The target is the Stress responsive A/B Barrel Domain from Lewinellaceae.

Target sequence: MSNAPTPGMIHTVYFWLKPSLSEEERADFVRGAEQLGTVPEVLHFYGGAPAATESRDVTDHSFDYSIHLFFENEAAQLAYQLHPIHLKFVDEQAAKFAVVKVFDSKA

Starting nanobody, numbered sequentially along the chain: QVQLQESGGGLVQAGGSLRLSCTTSGFTLGLVVDSWFRQAPGEEREFVGEINIGDGSTRYADSVKGRFTISRDNAKNTFYLQMNSLKTEDTAVYYCARGWAFVSPEVRRSAPIPWGQGTQVTVSS

Folding the sequences together gives this model.
């Protein structure tokens, strides 16, 4: 039996950033997003820009960055949203977003 | 740095209507919503509804859908809560607030933001 919580949900976010942002501002966004993985309730964190996969009708490479966070349950995800690290990310980065899409799924 | 002021509260009989106003000052860029919350004595602050300041889309709590409507007058920096078919359960202090559209109302109701004094709505039977 594992001592670590088993993932019960996956919180996935796709970001489209404002086209006017400088390369420095985009790099700062990535730095900020990576800090989200340090929130205690986050079991696993993965982030990345679009991968160079084949373009098909169903593929969407238009996003700038995605994050994928694993939580034990919905309560853990809410605790993450209220965590000072997440609030700091919002405070520092939210003005950069043009579109944000959130996908929450059971694991 | 954004300041909001509620007005338009009062006493109204059940089944009646009332319109609240919220004037905003200051400036916020981004994916922003203007929201109404309410709080009855001894209860937690409850999300009522919101309007996205960019595209004008609206969203409402289930308890008020079909009865309450939010609108915005950008020229006056003012948004409104039109409340129809009022029930005694709608009695509360009503607050307006600004927040990021991608932050859930549950998180926003708990945020340490500068909440105004609110405007009292009392619905008599």
């Amino acid at each position: 039996m594992s001592n670590a919580p088993t993932p019960g949900m996956i919180h996935t976010v796709y970001f489209w950033l404002k086209p006017s942002l400088s390369e420095e501002e985009r790099a700062d966004f990535v730095r900020g997003a990576e800090q989200l993985g340090t929130v205690p309730e986050v079991l696993h964190f993965y982030g990345g820009a679009p991968a160079a996969t084949e373009s098909r009708d169903v593929t969407d490479h238009s996003f700038d960055y995605s994050i994928h966070l694993f939580f034990e349950n919905e309560a853990a995800q809410l605790a993450y949203q209220l965590h000072p690290i997440h609030l700091k990310f919002v405070d520092e980065q939210a003005a950069k977003f043009a579109v944000v899409k959130v996908f929450d799924s059971k694991a | 740095q954004v300041q909001l002021q509620e007005s338009g509260g009062g006493l109204v009989q059940a089944g009646g209507s009332l319109r609240l106003s919220c004037t905003t000052s200051g400036f916020t860029l981004g994916l922003v919503v203007d929201s109404w919350f309410r709080q009855a004595p001894g209860e937690e602050r409850e999300f009522v509804g919101e309007i996205n300041i960019g595209d004008g889309s609206t969203r409402y709590a289930d308890s008020v859908k079909g009865r309450f409507t939010i609108s915005r007058d950008n020229a006056k920096n003012t948004f409104y809560l039109q409340m129809n078919s009022l029930k005694t359960e709608d009695t509360a202090v009503y607050y307006c607030a600004r927040g990021w559209a991608f932050v859930s109302p549950e998180v926003r109701r708990s945020a340490p933001i500068p909440w105004g004094q609110g405007t009292q709505v009392t619905v008599s039977s």

All structures and binding effects here are predictions from computer-generated interfaces, and none is measured.

## Variant 1: F102V

Predicted binding deteriorates after F102V. In the binder's CDR3 loop, Phe102 rests against the target's Ala94, Phe97 and Val100, and with valine there the binder cannot be placed confidently. Valine is still hydrophobic, but it probably lacks the reach to span those residues. The starting nanobody remains the working design.

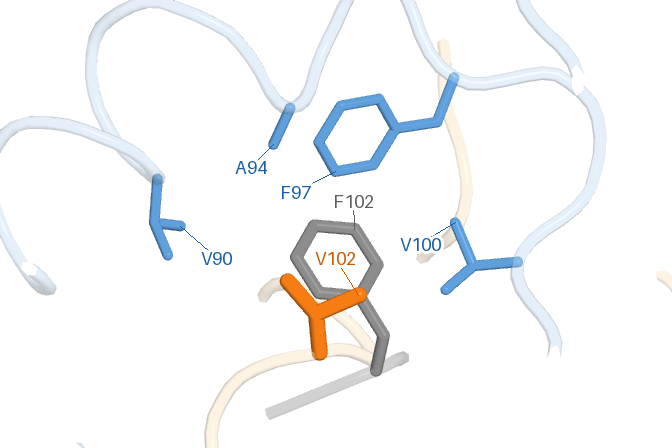
F102V, with the old side chain in gray, the new one in orange, and target Val90, Ala94, Phe97 and Val100 in blue. Each close-up shows one of several predicted models, with close polar atoms joined by dashes; the discussion ignores those that don't recur across predictions.

## Variant 2: L31F and S104L

If L31F and S104L are made, the binder is expected to bind worse. Its Leu31, in CDR1, sits against target Ala98 and Val99, while its Ser104, in CDR3, grazes target Gln81. Both edits add bulk and could crowd the interface, but no reliable pose emerges and the blame cannot be divided. Neither is kept.

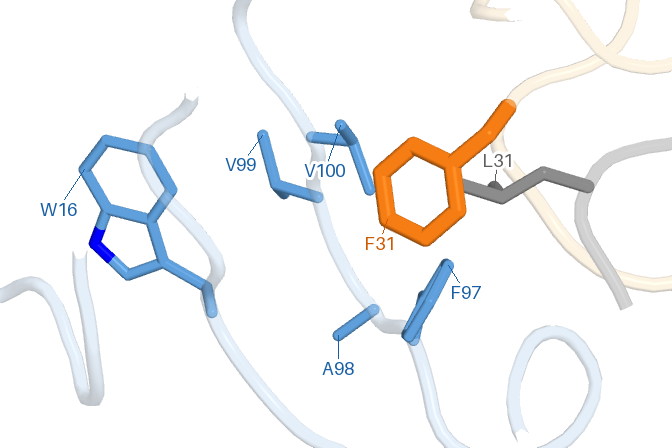
L31F beside target Trp16, Phe97, Ala98, Val99 and Val100.

## Variant 3: V103F

Placed in the working design, V103F leaves predicted binding about where it was. The binder's Val103, in CDR3, meets Val90 on a target helix. Phenylalanine keeps that contact and reaches target His86, but binder Trp100 loses touch with target Ala95. The gain and loss may cancel, and valine stays.

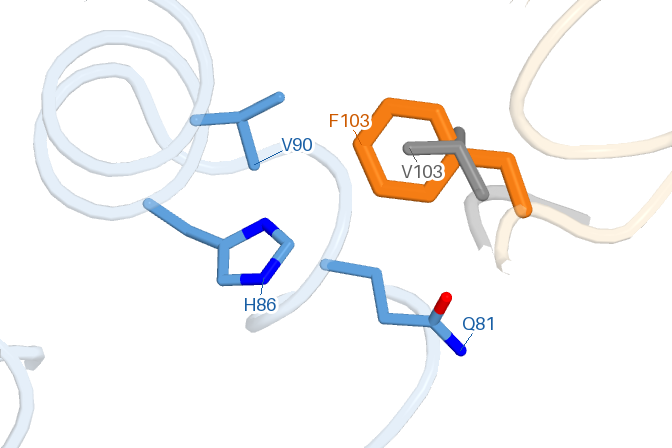
V103F with target Gln81, His86 and Val90.

## Variant 4: W100R

According to the prediction, the W100R variant binds worse than the working design. Trp100, in the binder's CDR3, covers target Val90, Ala94 and Ala95. The arginine variant has no dependable pose, plausibly because a flexible, charged side chain suits this nonpolar patch less well than a broad ring. Tryptophan is retained.

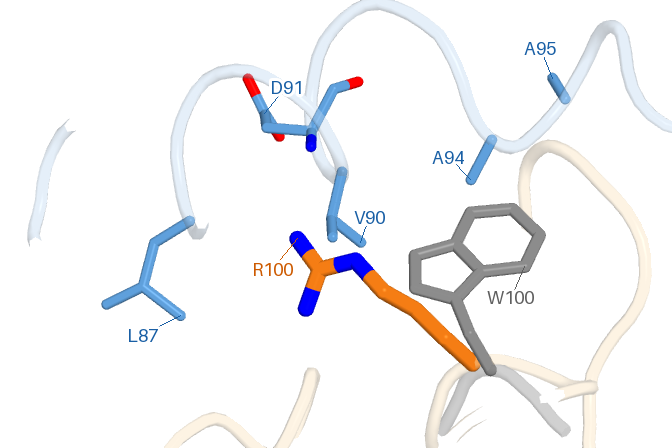
W100R, laid onto the earlier design's pose, with target Leu87, Val90, Asp91, Ala94 and Ala95.

## Variant 5: S104I

S104I, within the binder's CDR3, disfavors modelled binding. Serine only brushes target Gln81, yet isoleucine leaves the binder's placement uncertain. A small polar residue may fit better beside that glutamine than a branched hydrophobic one, so even a light contact can come with constraints. The edit is dropped.

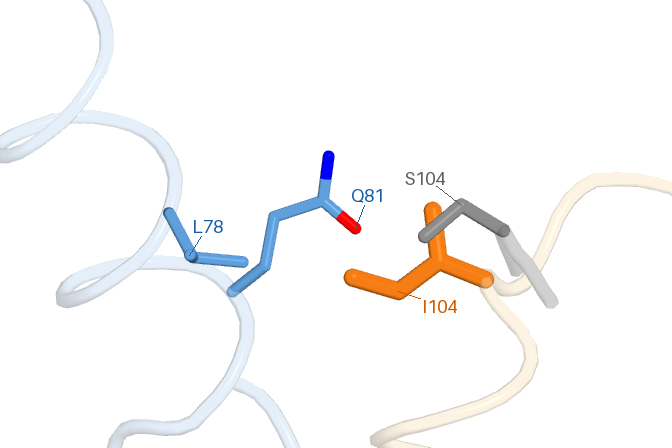
S104I near target Leu78 and Gln81.

## Variant 6: L31V

Computed binding weakens after L31V. The binder's Leu31 lies against target Ala98 and Val99, whereas the valine variant cannot be positioned reliably. Valine is shorter and branches closer to the backbone, so it may fall short of the target's strand. Leucine stays.

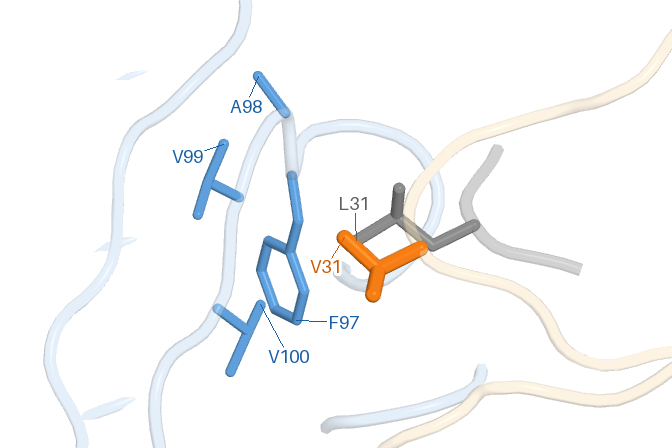
L31V alongside target Phe97, Ala98, Val99 and Val100.

## Variant 7: S110R

If S110R is made, the binder is predicted to bind better. Its Ser110, in CDR3, hardly reaches target Leu82, while arginine settles against that helical residue. Leucine has no charge to pair with, so the benefit probably comes from the hydrocarbon stretch of arginine's long side chain. S110R enters the working design.

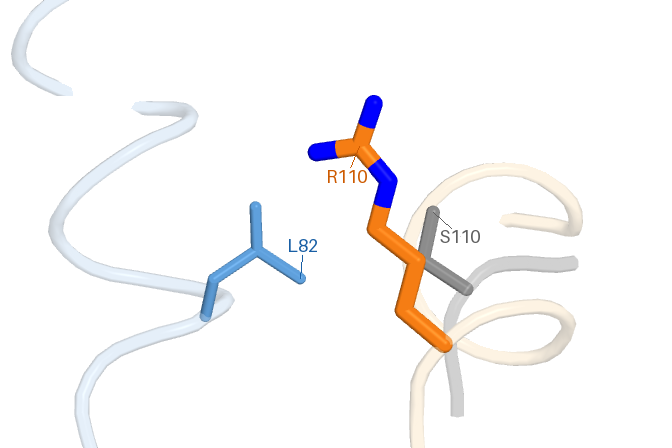
S110R next to target Leu82.

## Variant 8: L29N and S104T

Added to the working design, L29N and S104T shift predicted binding unfavorably. The binder's Leu29, in CDR1, skims target Lys18 and Ala95, and asparagine skims Lys18 and Phe97 instead. Binder Thr104 keeps serine's faint contact with target Gln81. These small differences do not explain the loss, though it fits a preference for serine at position 104. Both edits are discarded.

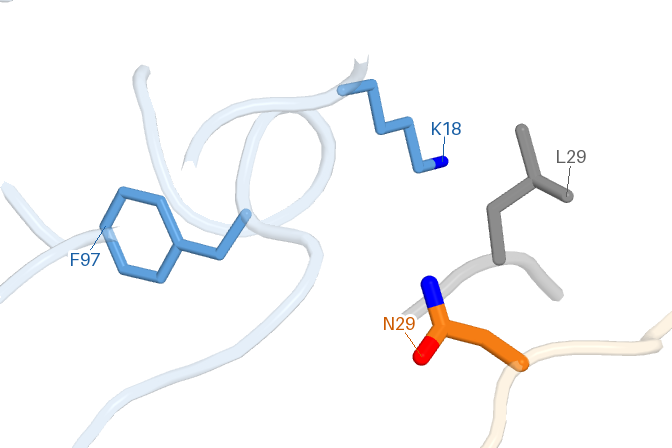
L29N, with the old binder laid onto the new pose, near target Lys18 and Phe97.

## Variant 9: L31H

The prediction has the L31H variant binding far worse than the working design, where binder Leu31 now nestles against target Phe97 and Ala98. Histidine gives no trustworthy pose. Its flat, polar ring is likely a poor match for those nonpolar neighbors, and leucine is kept.

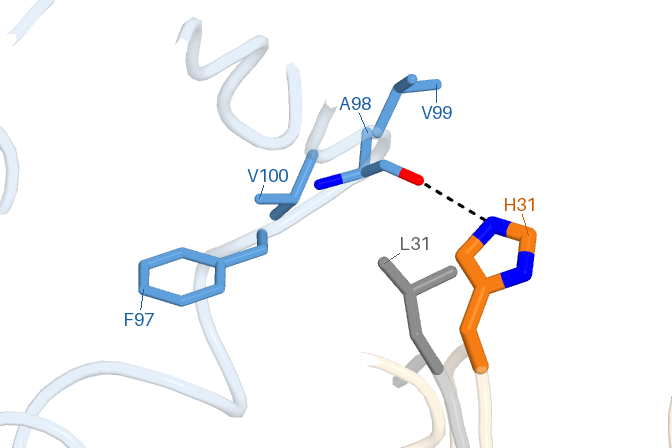
L31H with target Phe97, Ala98, Val99 and Val100.

## Variant 10: L31W and R110M

L31W and R110M, in the binding loops, strongly disfavor computed binding. They replace the leucine lying on target Phe97 and Ala98 and the arginine lying on target Leu82, and the resulting complex is too uncertain to read. Tryptophan may be too large for position 31, but losing arginine could also contribute. Neither edit is carried forward.

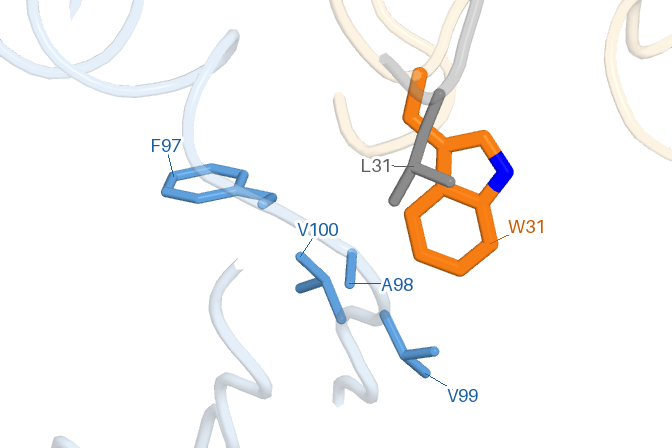
L31W beside target Phe97, Ala98, Val99 and Val100.

## Variant 11: L29S and L31F

Predicted binding deteriorates sharply after L29S and L31F. Beforehand, binder Leu29 only grazes target Lys18 and Ala95, while binder Leu31 presses on target Phe97 and Ala98. Afterward, there is no clear placement. The other results at position 31 make phenylalanine the likelier cause, though this pair cannot prove it. The working design is unchanged.

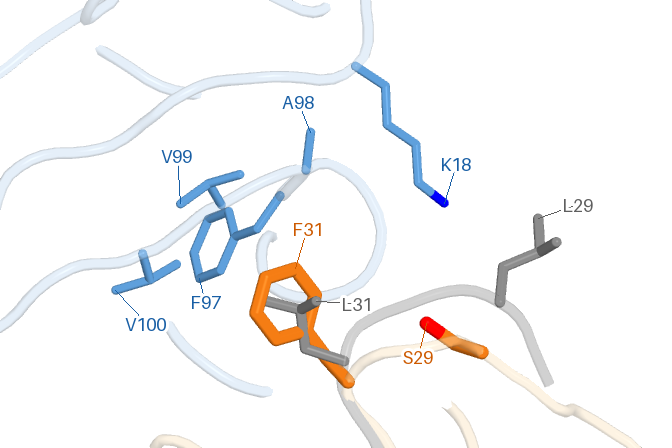
L31F and L29S with target Lys18, Phe97, Ala98, Val99 and Val100.

## Variant 12: L29Q and W100L

With L29Q and W100L, the binder is expected to bind far worse. Its Leu29 makes only marginal contacts, but its Trp100 spans target Val90, Ala94 and Ala95. The variant has no convincing pose and is set aside. Leucine may cover too little of that helical surface, although the effect of L29Q cannot be separated out.

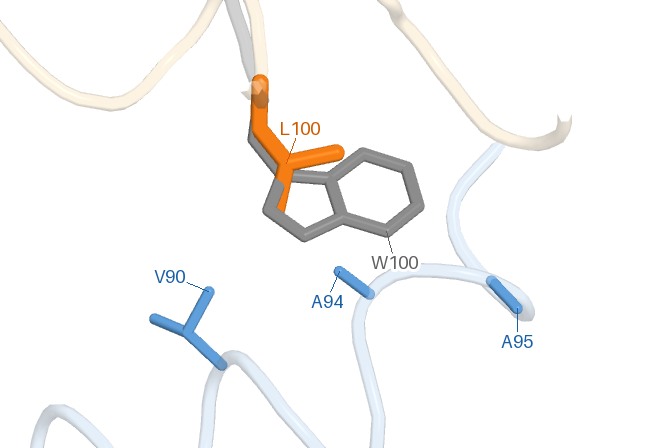
W100L near target Val90, Ala94 and Ala95.

## Variant 13: G30D

In the working design, G30D leaves modelled binding essentially unchanged. Gly30, in the binder's CDR1, lightly touches target Lys18, and aspartate does no more. Opposite charges can attract, but no salt bridge appears here. Glycine stays.

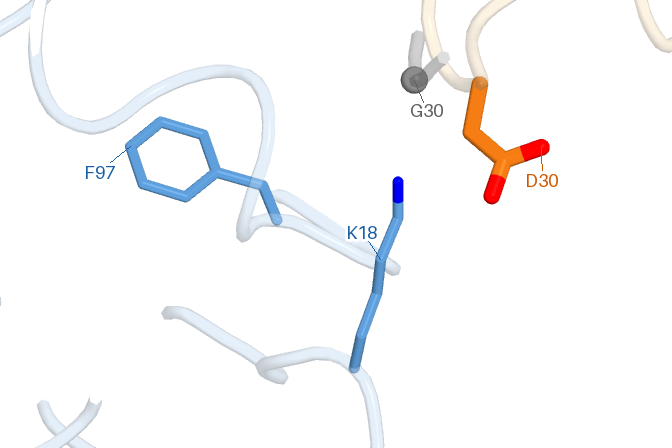
G30D with target Lys18 and Phe97.

## Variant 14: L29Y and V103A

According to the prediction, the variant with L29Y and V103A binds worse than the working design. Binder Tyr29 brushes target Lys18 and Ala95 just as leucine does. Binder Ala103, however, loses valine's contact with target Val90 and finds no steady replacement. That missing hydrophobic contact is the more plausible cause, and neither edit is kept.

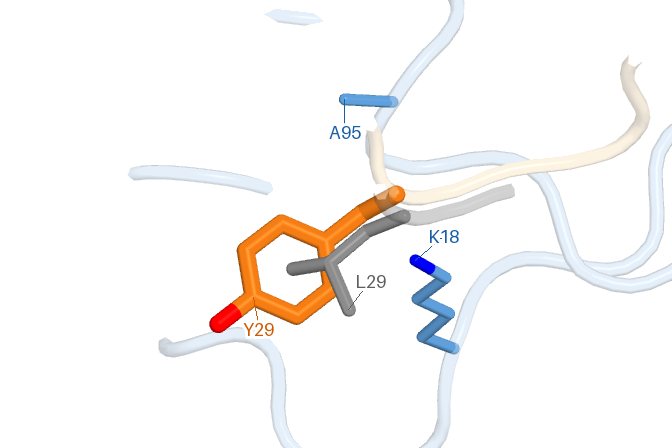
L29Y beside target Lys18 and Ala95.

## Variant 15: G30E and V103L

G30E and V103L, in the binding loops, together favor predicted binding. Binder Glu30 still only grazes target Lys18, and binder Leu103 rests on target Val90 as valine does. Leucine might fit more snugly, or glutamate might feel the lysine's charge, but the contacts do not settle it. Both edits join the working design.

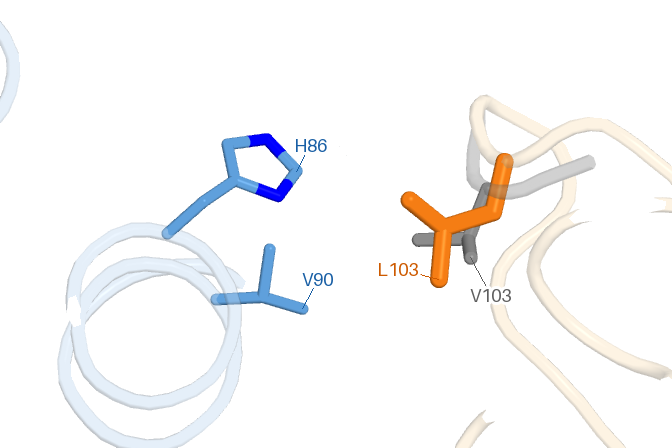
V103L with target His86 and Val90.

## Variant 16: L29S and V32M

Computed binding improves greatly after L29S and V32M. Neither of these binder CDR1 positions holds a steady target contact, in the working design or in the variant. Elsewhere, binder Phe27 gains a contact with target Ala95, and binder Phe102 loses its contact with target Val100. The pair may act indirectly by reshaping the loop, though neither edit can be credited alone. Both are kept.

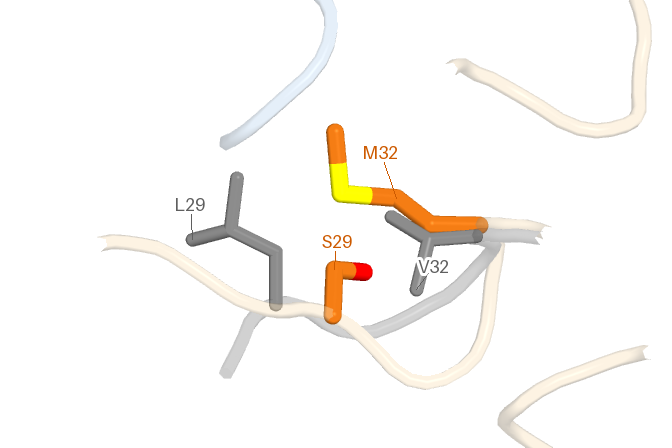
L29S and V32M, with no target residue close enough to be drawn.

## What this target wants from a binder

The best design overall carries L29S, G30E, V32M, V103L and S110R. It is predicted to bind far better than the start, and its interface is modelled with confidence.

Final sequence: QVQLQESGGGLVQAGGSLRLSCTTSGFTSELMVDSWFRQAPGEEREFVGEINIGDGSTRYADSVKGRFTISRDNAKNTFYLQMNSLKTEDTAVYYCARGWAFLSPEVRRRAPIPWGQGTQVTVSS

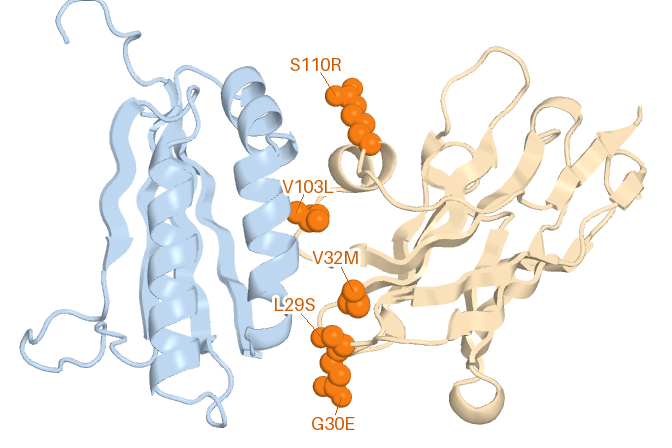
The final complex, with the target in pale blue, the binder in pale orange, and side chains that differ from the start as orange spheres.

The predictions favor a mostly nonpolar interface on the target's helices and the nearby loop and strand. At its center are the binder's large aromatics: Trp100 on target Val90, Ala94 and Ala95, and Phe102 on target Val90, Ala94 and Phe97. Binder position 103 suits a hydrophobic side chain long enough to reach target Val90, with leucine in the best design.

On one flank, binder Leu31 fits target Phe97 and Ala98, and binder Phe27 covers target Ala95. On the other, binder Val107 meets target Gln81 and Leu82, and the long Arg110 of the binder also leans on that leucine. The binder's Ser29 and Met32 are favored as a pair despite having no steady contacts, and its Glu30 is supported only alongside Leu103.

The predictions argue against shrinking binder Phe102, swapping Trp100 for arginine, or replacing Leu31, where every variant tried fares worse. They also discourage enlarging Ser104 and, on the weaker evidence of paired edits, putting leucine at position 100 or alanine at position 103.